The target was a bacterial TIGR04540 family protein.

Target sequence: MNILKNPTTVKLLAAQLILACDAYISMKISEKQFKDLIFHYASYHGTKLFSHNGINPTVINRIGKKRLELVNIMLQGFQYKL

Starting antibody Fv, numbered sequentially along its heavy chain (HC) and light chain (LC): VH: QVQLQESGPGLVKPSETLSLTCTVSGFPISFYHWHWVRQAPGKGLEWLGVIFLDFGTRYNTPFTSRLTISVDTSKNQFSLKLSSVTAADTAVYYCARIESLTFAHWGQGTLVTVSS VL: EIVLTQSPDFQSVTPKEKVTITCRASQSVNSRLHWYQQKPDQSPKLLIKHATTLQSGIPSRFSGSGSGTDFTLTINSLEAEDAATYYCQQVRNLPLTFGQGTKLEIK

The predicted pose of the binder on its target:
């Protein structure tokens, strides 16, 4: 598994999201593994994943519409920051 | 509660196309990988293929030229078409949902007989 | 394609005895191997997931062991209701494959 848990930049985070989405689509990881990883990024890398208006536009542009939809599905039930 | 139910003709003539539909209730079809598995009478289980929405399909090697799996999200259904059938395609056909890489959810199965 | 070979194909067993069923993979599947029980005219039922983890609602007399290529399902004091066909399944690689099955009957 070559997916980084703690990417240091927005660009690197987006690259990991692509790898994670593609691994889930191809059944290399389970939905629980995928959701846990997405929740980890939301919890510990939220400043890279999110902007004021939801998912960071730089992430959206890099991962694309279909993977964004999948990430949003996995984020269901994640408690937004307060 | 997620429930899966297969439907379609129980008898298909040789050389024709076997067509089945799996109706999913209790959960939107858009979230999981959806599979077809079959079992010939007195034989073991054989995986046929999988669909995940717009991300595409994968088929078991012997079936790549004859099998089509498709999804209709508006009806919360996914379907199987197997062309050019022979008596060897007589089987109970199951639809199944994968969860945590397991088949924890199966339909009841439907017997399809290929006979003249 | 990963071939799974179960042993035995068939076994007639006395109630309360210990039963062991094996599954051998043609290449490593790590721990991505599952066990199912199927009774006549029923869908398969998940028993053991990821080689060793008992599925919720399954009696504790069932257990699984192994990793890599060699796996075992154990029924530790067979009950009459355990008469069924048992299948192993790998989910390491597509195509997903099942073992040929092991049929258990009560003497």

All structures and binding effects described here were computed, and none was measured.

LC Leu96Asn left the predicted hold on the target looser than that of the starting design. The leucine, in CDR-L3, had only grazed target Met27, and the variant could not be placed reliably on the target. A polar amide may have been a poor neighbour for the nonpolar methionine side chain. The starting design remained the running best.

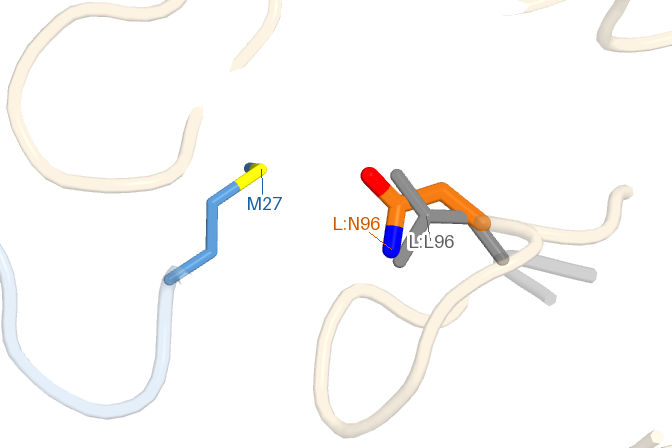
LC Leu96Asn beside target Met27, with the old side chain in gray, the new one in orange and the target in blue. The close-ups each come from a single predicted structure, whose polar contacts are dashed; the description keeps to bonds found in a majority of the models.

The predicted affinity class for HC Phe52Met was compromised. In CDR-H2, the phenylalanine had rested against target Tyr24 and Leu70. Methionine is also hydrophobic but more flexible, so hydrophobicity alone appeared insufficient here. No dependable pose was obtained to test that reading.

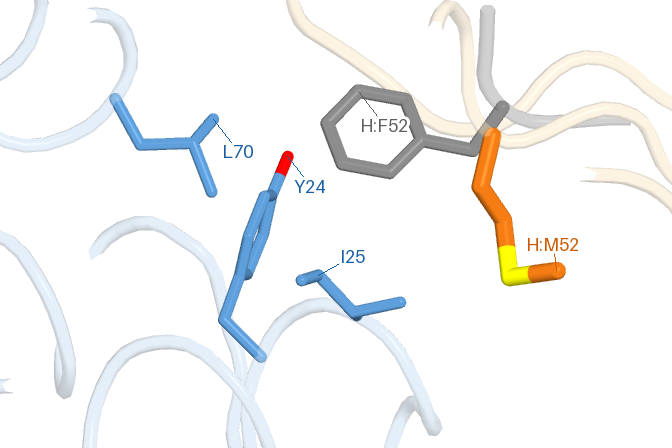
HC Phe52Met with target Tyr24, Ile25 and Leu70.

For HC Phe31Gly + HC Phe52His, the predicted outcome was a loss of affinity. HC Phe31, in CDR-H1, had made a backbone hydrogen bond to target Tyr24 and lain against target Ile73. The variant removed that side chain and put a more polar ring at HC position 52. Its binding geometry was uncertain, and neither substitution could be blamed individually.

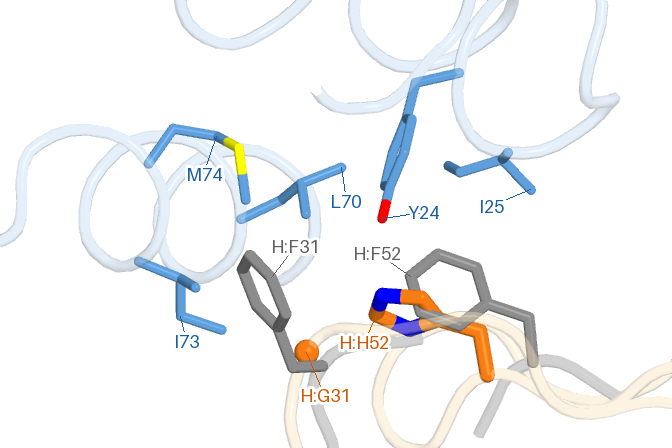
HC Phe31Gly + HC Phe52His with target Tyr24, Ile25, Leu70, Ile73 and Met74.

Modelled binding deteriorated after HC His33Arg + HC Asp54Ser. The CDR-H1 histidine had hydrogen-bonded to the backbone of target Tyr24 and Ile25 while touching target Tyr24 and Met27. The CDR-H2 aspartate had made a backbone hydrogen bond to target Lys66. A long, charged arginine might not reproduce the close fit of histidine, but the paired change and the lack of a trustworthy pose left the cause open.

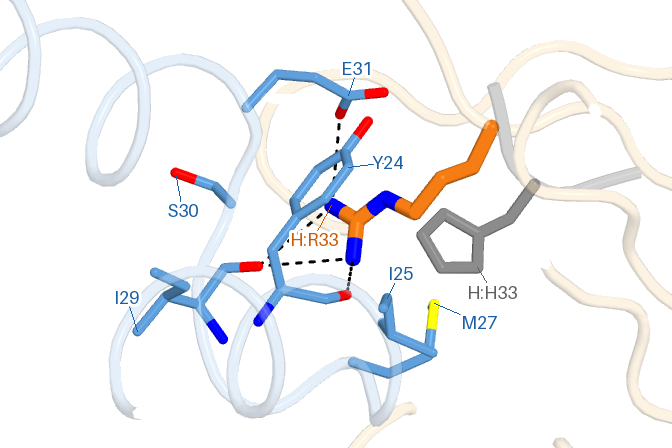
HC His33Arg with target Tyr24, Ile25, Met27, Ile29, Ser30 and Glu31.

HC Phe55Tyr loosened the computed hold relative to the running best. This CDR-H2 ring had leaned on target Ile25 and Lys66. Tyrosine adds only a hydroxyl, which suggested that the site lacked either room or a hydrogen-bond partner for it, although the variant gave no reliable structure.

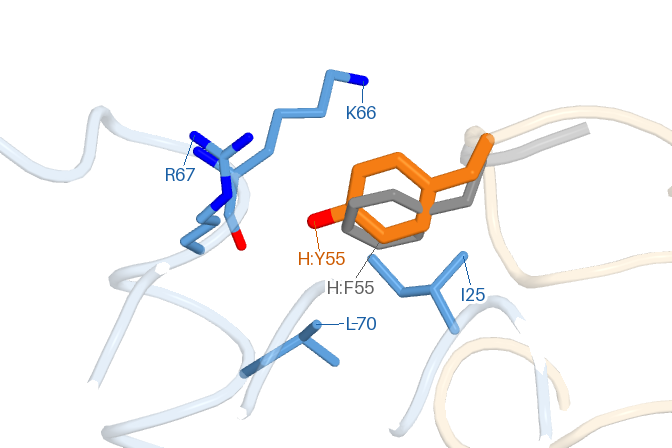
HC Phe55Tyr with target Ile25, Lys66, Arg67 and Leu70.

The predicted affinity class for HC Phe31Gly + HC Ser100Asp was greatly improved. HC Gly31 kept the backbone hydrogen bond to target Tyr24. With the phenyl ring gone, neighbouring HC Tyr32 gained contact with target Ile73 and Met74, and HC Asp54 also settled against target Lys66. In CDR-H3, HC Asp100 lost the serine's backbone hydrogen bond to target Glu31 and merely brushed target Ser30. Removing bulk may have let the tyrosine reach the hydrophobic surface, but neither substitution was tested alone. Both were carried forward in the new running best.

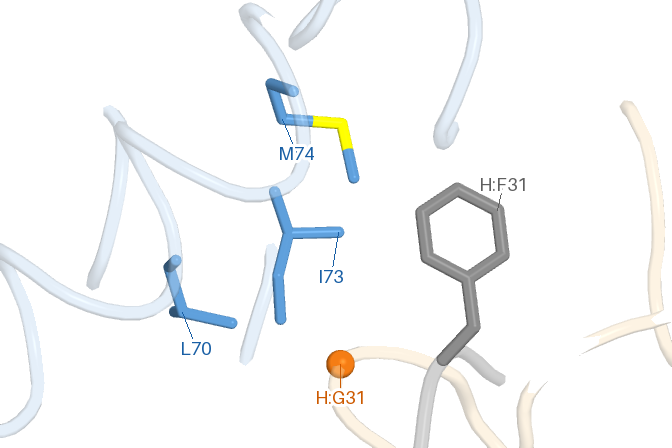
HC Phe31Gly with target Leu70, Ile73 and Met74.

For HC Pro28Ser + HC Phe52His, the prediction was a large loss of affinity. The CDR-H1 proline had made no persistent target contact, whereas the phenylalanine in the running best lay against target Tyr24, Ile25 and Leu70. No convincing pose emerged. Histidine may have suited that nonpolar patch poorly, and losing proline may also have loosened its loop.

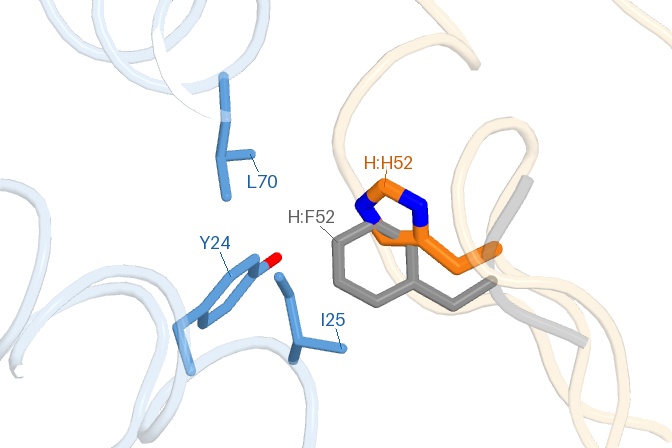
HC Phe52His with target Tyr24, Ile25 and Leu70.

Modelled binding improved after HC Asp54Gly. The aspartate had touched target Lys66, but its negative charge had sat close to that of target Glu69. Glycine gave up the packing and removed the charge while preserving the backbone hydrogen bond to target Lys66. HC His33 also gained contact with target Ile25. Relief of repulsion was a plausible explanation, perhaps helped by the backbone freedom of glycine. This variant became the running best.

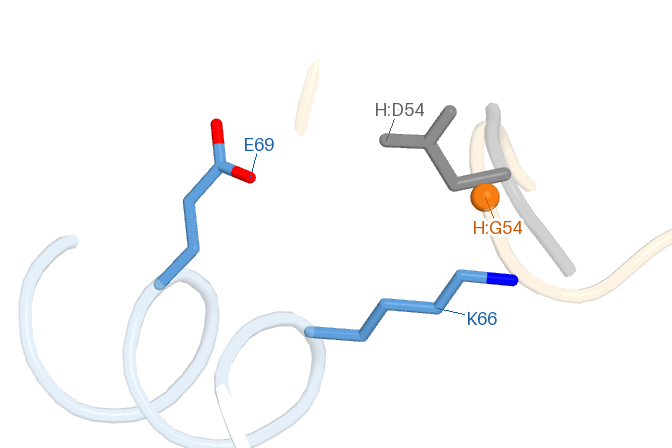
HC Asp54Gly with target Lys66 and Glu69.

HC Phe52Trp left the predicted hold much looser than that of the running best. Tryptophan still met target Ile25 but no longer packed against target Tyr24 or Leu70, and HC His33 lost its packing against target Ile25. The larger ring thus engaged less of the patch, probably because it could not sit in the space the phenylalanine had occupied.

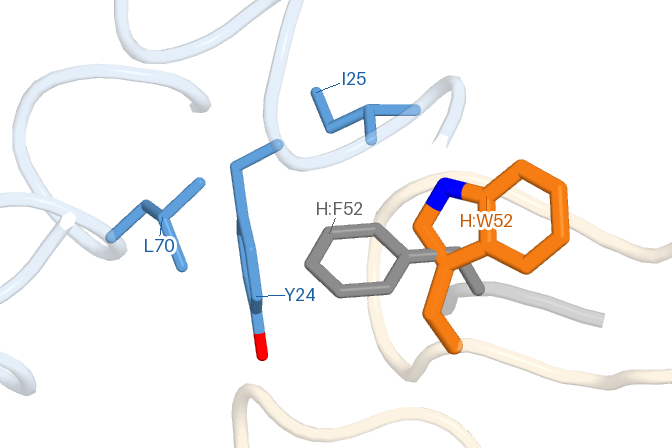
HC Phe52Trp with target Tyr24, Ile25 and Leu70.

With HC Tyr32Asn, computed affinity was compromised. The tyrosine had spanned target Glu31, Ile73 and Met74, while asparagine only skimmed target Tyr24 and Glu31. The short polar side chain seemed unable to replace the broad ring against the isoleucine and methionine of the target helix.

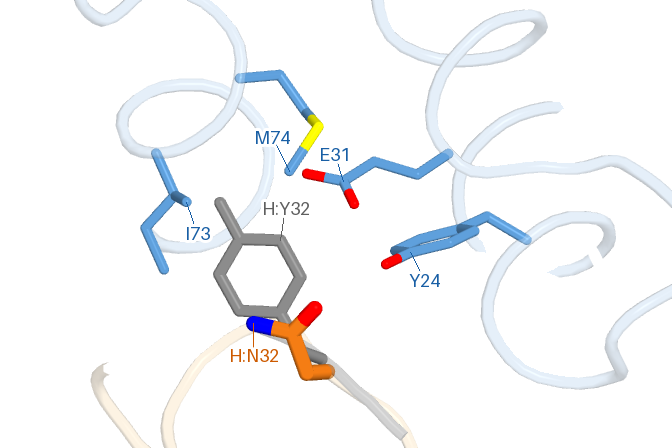
HC Tyr32Asn with target Tyr24, Glu31, Ile73 and Met74.

For HC Tyr32Met + HC Gly54Asp, the predicted outcome was a large loss of affinity. Methionine retained contact with target Glu31 but not with target Ile73 or Met74. The restored aspartate kept the backbone hydrogen bond to target Lys66 and again brought negative charge near target Glu69. HC Phe55 traded target Arg67 for Leu70. Aspartate had already compared unfavorably with glycine, and the lost tyrosine packing probably added to that cost.

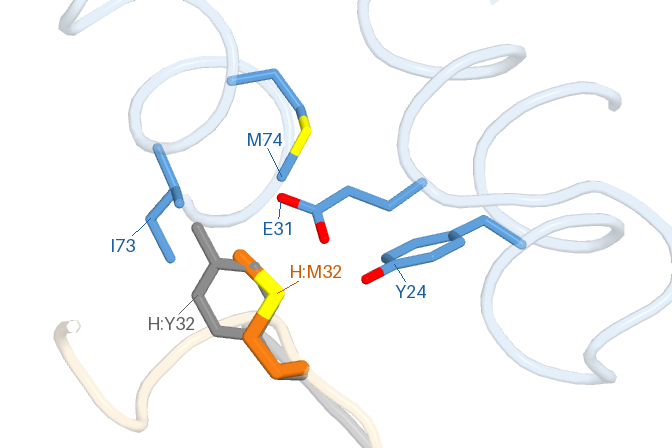
HC Tyr32Met with target Tyr24, Glu31, Ile73 and Met74.

Modelled binding deteriorated sharply after HC Tyr32His + HC Phe52His. HC His32 touched and hydrogen-bonded to target Glu31 but lost target Ile73 and Met74. HC His52 kept target Tyr24 and Ile25 but lost Leu70. Elsewhere, LC Arg92 gained a backbone hydrogen bond to target Lys28. The new polar contacts apparently did not compensate for the hydrophobic packing given up along the helix.

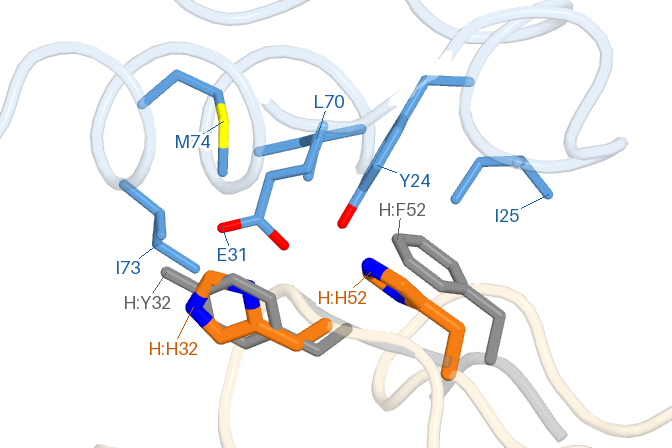
HC Tyr32His + HC Phe52His with target Tyr24, Ile25, Glu31, Leu70, Ile73 and Met74.

HC Phe52Ser + HC Leu101Met made the expected hold far looser than that of the running best. Serine put a small polar group where a ring had covered target Tyr24, Ile25 and Leu70, and methionine replaced a CDR-H3 leucine that had rested on target Ser30. The serine was the more drastic chemical change, but the complex could not be modelled with confidence and the two effects were not separated.

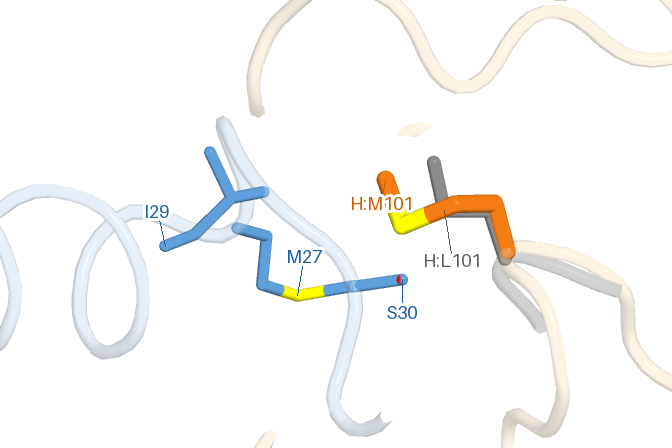
HC Leu101Met with target Met27, Ile29 and Ser30.

The predicted affinity class for HC His33Trp + HC His35Arg was severely compromised. Both histidines had lain against target Met27, and HC His33 had also supplied hydrogen bonds to the backbone of target Tyr24 and Ile25. Larger side chains, one of them charged, may have crowded this region and broken those bonds. There was no reliable pose in which to check this.

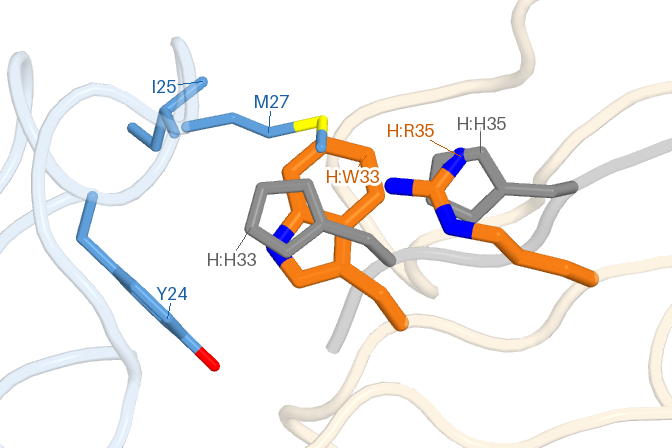
HC His33Trp + HC His35Arg with target Tyr24, Ile25 and Met27.

For HC Gly54Leu, a loss of affinity was predicted. Leucine made contact with target Glu69 and HC Phe55 gained target Leu70, but the backbone hydrogen bond to target Lys66 disappeared. Since an uncharged side chain also fared worse than glycine, the preference at this position seemed to involve size or backbone shape as well as charge.

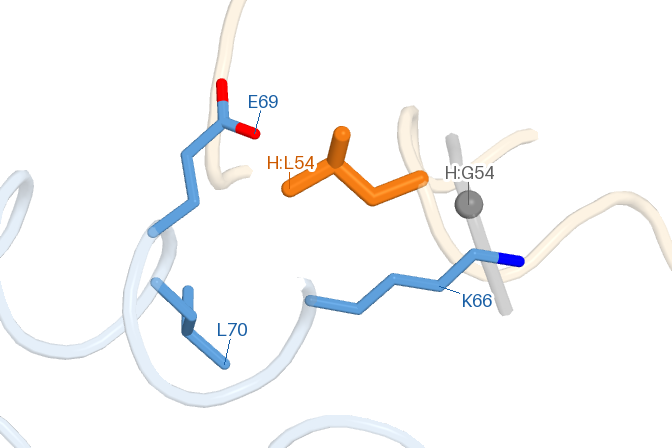
HC Gly54Leu with target Lys66, Glu69 and Leu70.

After HC Ser30Ile + HC Phe55Gln, modelled binding deteriorated greatly. The phenylalanine had packed against target Ile25, Lys66 and Arg67, whereas glutamine scarcely reached Lys66. HC Ile30, in CDR-H1, grazed target Ile73 as the serine had, and also target Glu69. HC Phe52 lost target Tyr24 and Leu70, and HC His33 lost its packing against target Ile25. HC Leu53 picked up target Leu70 and LC Asn93 hydrogen-bonded to target Lys28, but LC Arg92 brought a like charge near that lysine. Losing the ring may have unsettled the wider interface, though the isoleucine could have contributed.

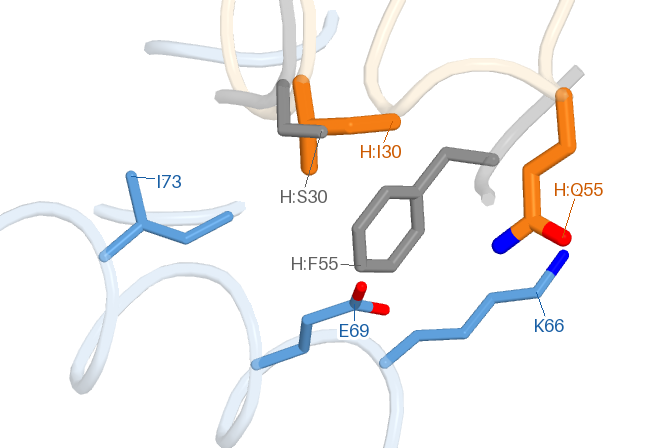
HC Ser30Ile + HC Phe55Gln with target Lys66, Glu69 and Ile73, the previous binder overlaid on the new pose.

HC Phe52Val + HC Arg97Lys left the predicted hold tighter than that of the running best. Valine kept target Ile25 but gave up Tyr24 and Leu70, while HC Phe55 took over the contact with target Leu70. In CDR-H3, the arginine's salt bridge to target Glu31 gave way to a glancing lysine contact, and HC His33 lost its packing against target Ile25. These changes, mostly losses, did not readily explain the result. A compact, branched valine may have let its neighbours settle, but its effect was not separated from that of the lysine. Both substitutions entered the running best.

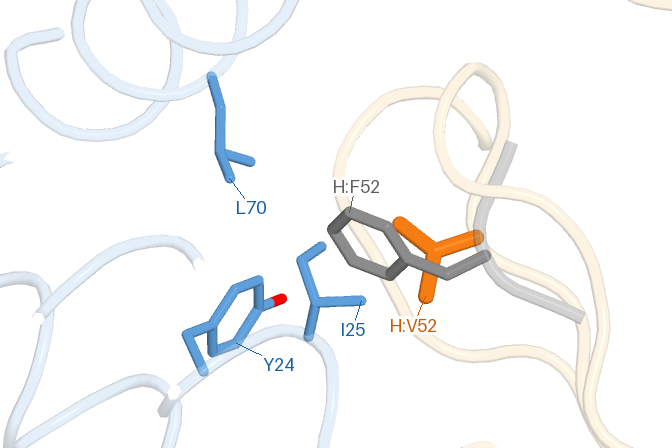
HC Phe52Val with target Tyr24, Ile25 and Leu70.

With HC Tyr32Glu + LC Arg32Glu, computed affinity was severely compromised. HC Glu32 lost the tyrosine's packing and placed a negative charge near target Glu31. In CDR-L1, the arginine had hydrogen-bonded to the backbone of target Met27 and Lys28, whereas LC Glu32 made no lasting contact. LC Arg92 gained a backbone hydrogen bond to target Lys28, which seemed too little to offset the repulsion and lost contacts. The variant was not kept.

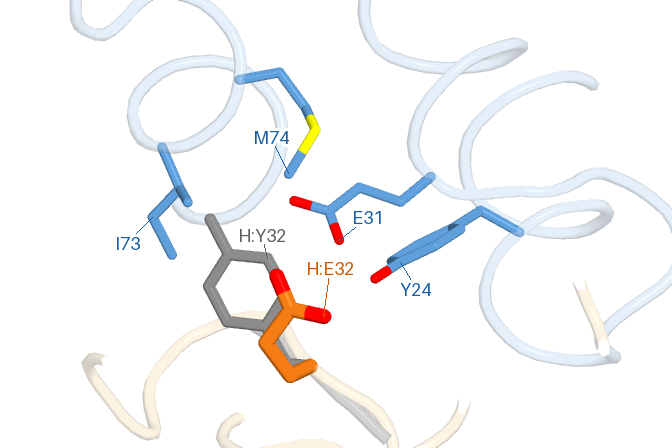
HC Tyr32Glu with target Tyr24, Glu31, Ile73 and Met74.

The best design overall carried HC Phe31Gly + HC Phe52Val + HC Asp54Gly + HC Arg97Lys + HC Ser100Asp. It was predicted to bind far better than the starting design, and its interface was modelled with confidence.

Final sequences: VH: QVQLQESGPGLVKPSETLSLTCTVSGFPISGYHWHWVRQAPGKGLEWLGVIVLGFGTRYNTPFTSRLTISVDTSKNQFSLKLSSVTAADTAVYYCAKIEDLTFAHWGQGTLVTVSS VL: EIVLTQSPDFQSVTPKEKVTITCRASQSVNSRLHWYQQKPDQSPKLLIKHATTLQSGIPSRFSGSGSGTDFTLTINSLEAEDAATYYCQQVRNLPLTFGQGTKLEIK

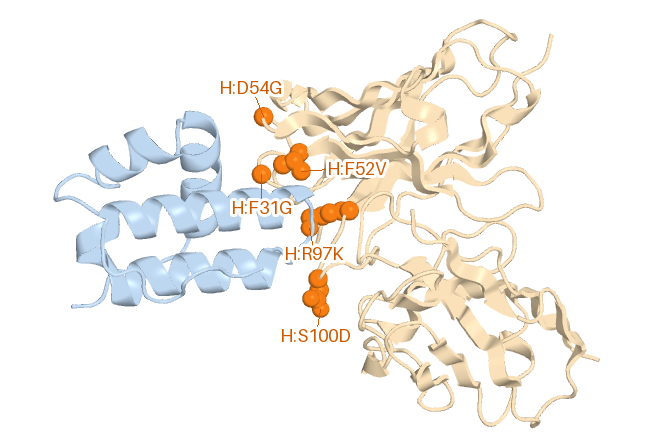
The whole final complex, with the target in pale blue, the binder in pale orange and the side chains that differ from the start as orange spheres.

Taken together, the predictions favored a binder that covered the target's helical surface at Tyr24, Ile25, Leu70, Ile73 and Met74 and surrounded its loop residue Met27. Tyrosine was preferred at HC position 32, where it reached target Glu31, Ile73 and Met74, and phenylalanine at HC position 55, against target Ile25, Lys66, Arg67 and Leu70. HC His33, HC His35, HC Ile98, HC Leu101 and LC Leu96 gathered around target Met27, while HC His33 and LC Arg32 hydrogen-bonded to the target backbone. Support for most of this latter group came from contacts or paired substitutions only.

Small residues were favored next to the two aromatic rings. HC Gly54 kept its backbone hydrogen bond to target Lys66, and HC Gly31, introduced with HC Asp100, kept its bond to target Tyr24. HC position 52 appeared to need a hydrophobic side chain of suitable shape, either phenylalanine or, alongside HC Lys97, valine. Methionine and tryptophan fared worse there, as did every pair containing histidine or serine at that site. The predictions also argued against acidic side chains at HC positions 32 and 54, near target Glu31 and Glu69, against enlarging the histidines, and against adding polarity at HC position 55 or LC position 96.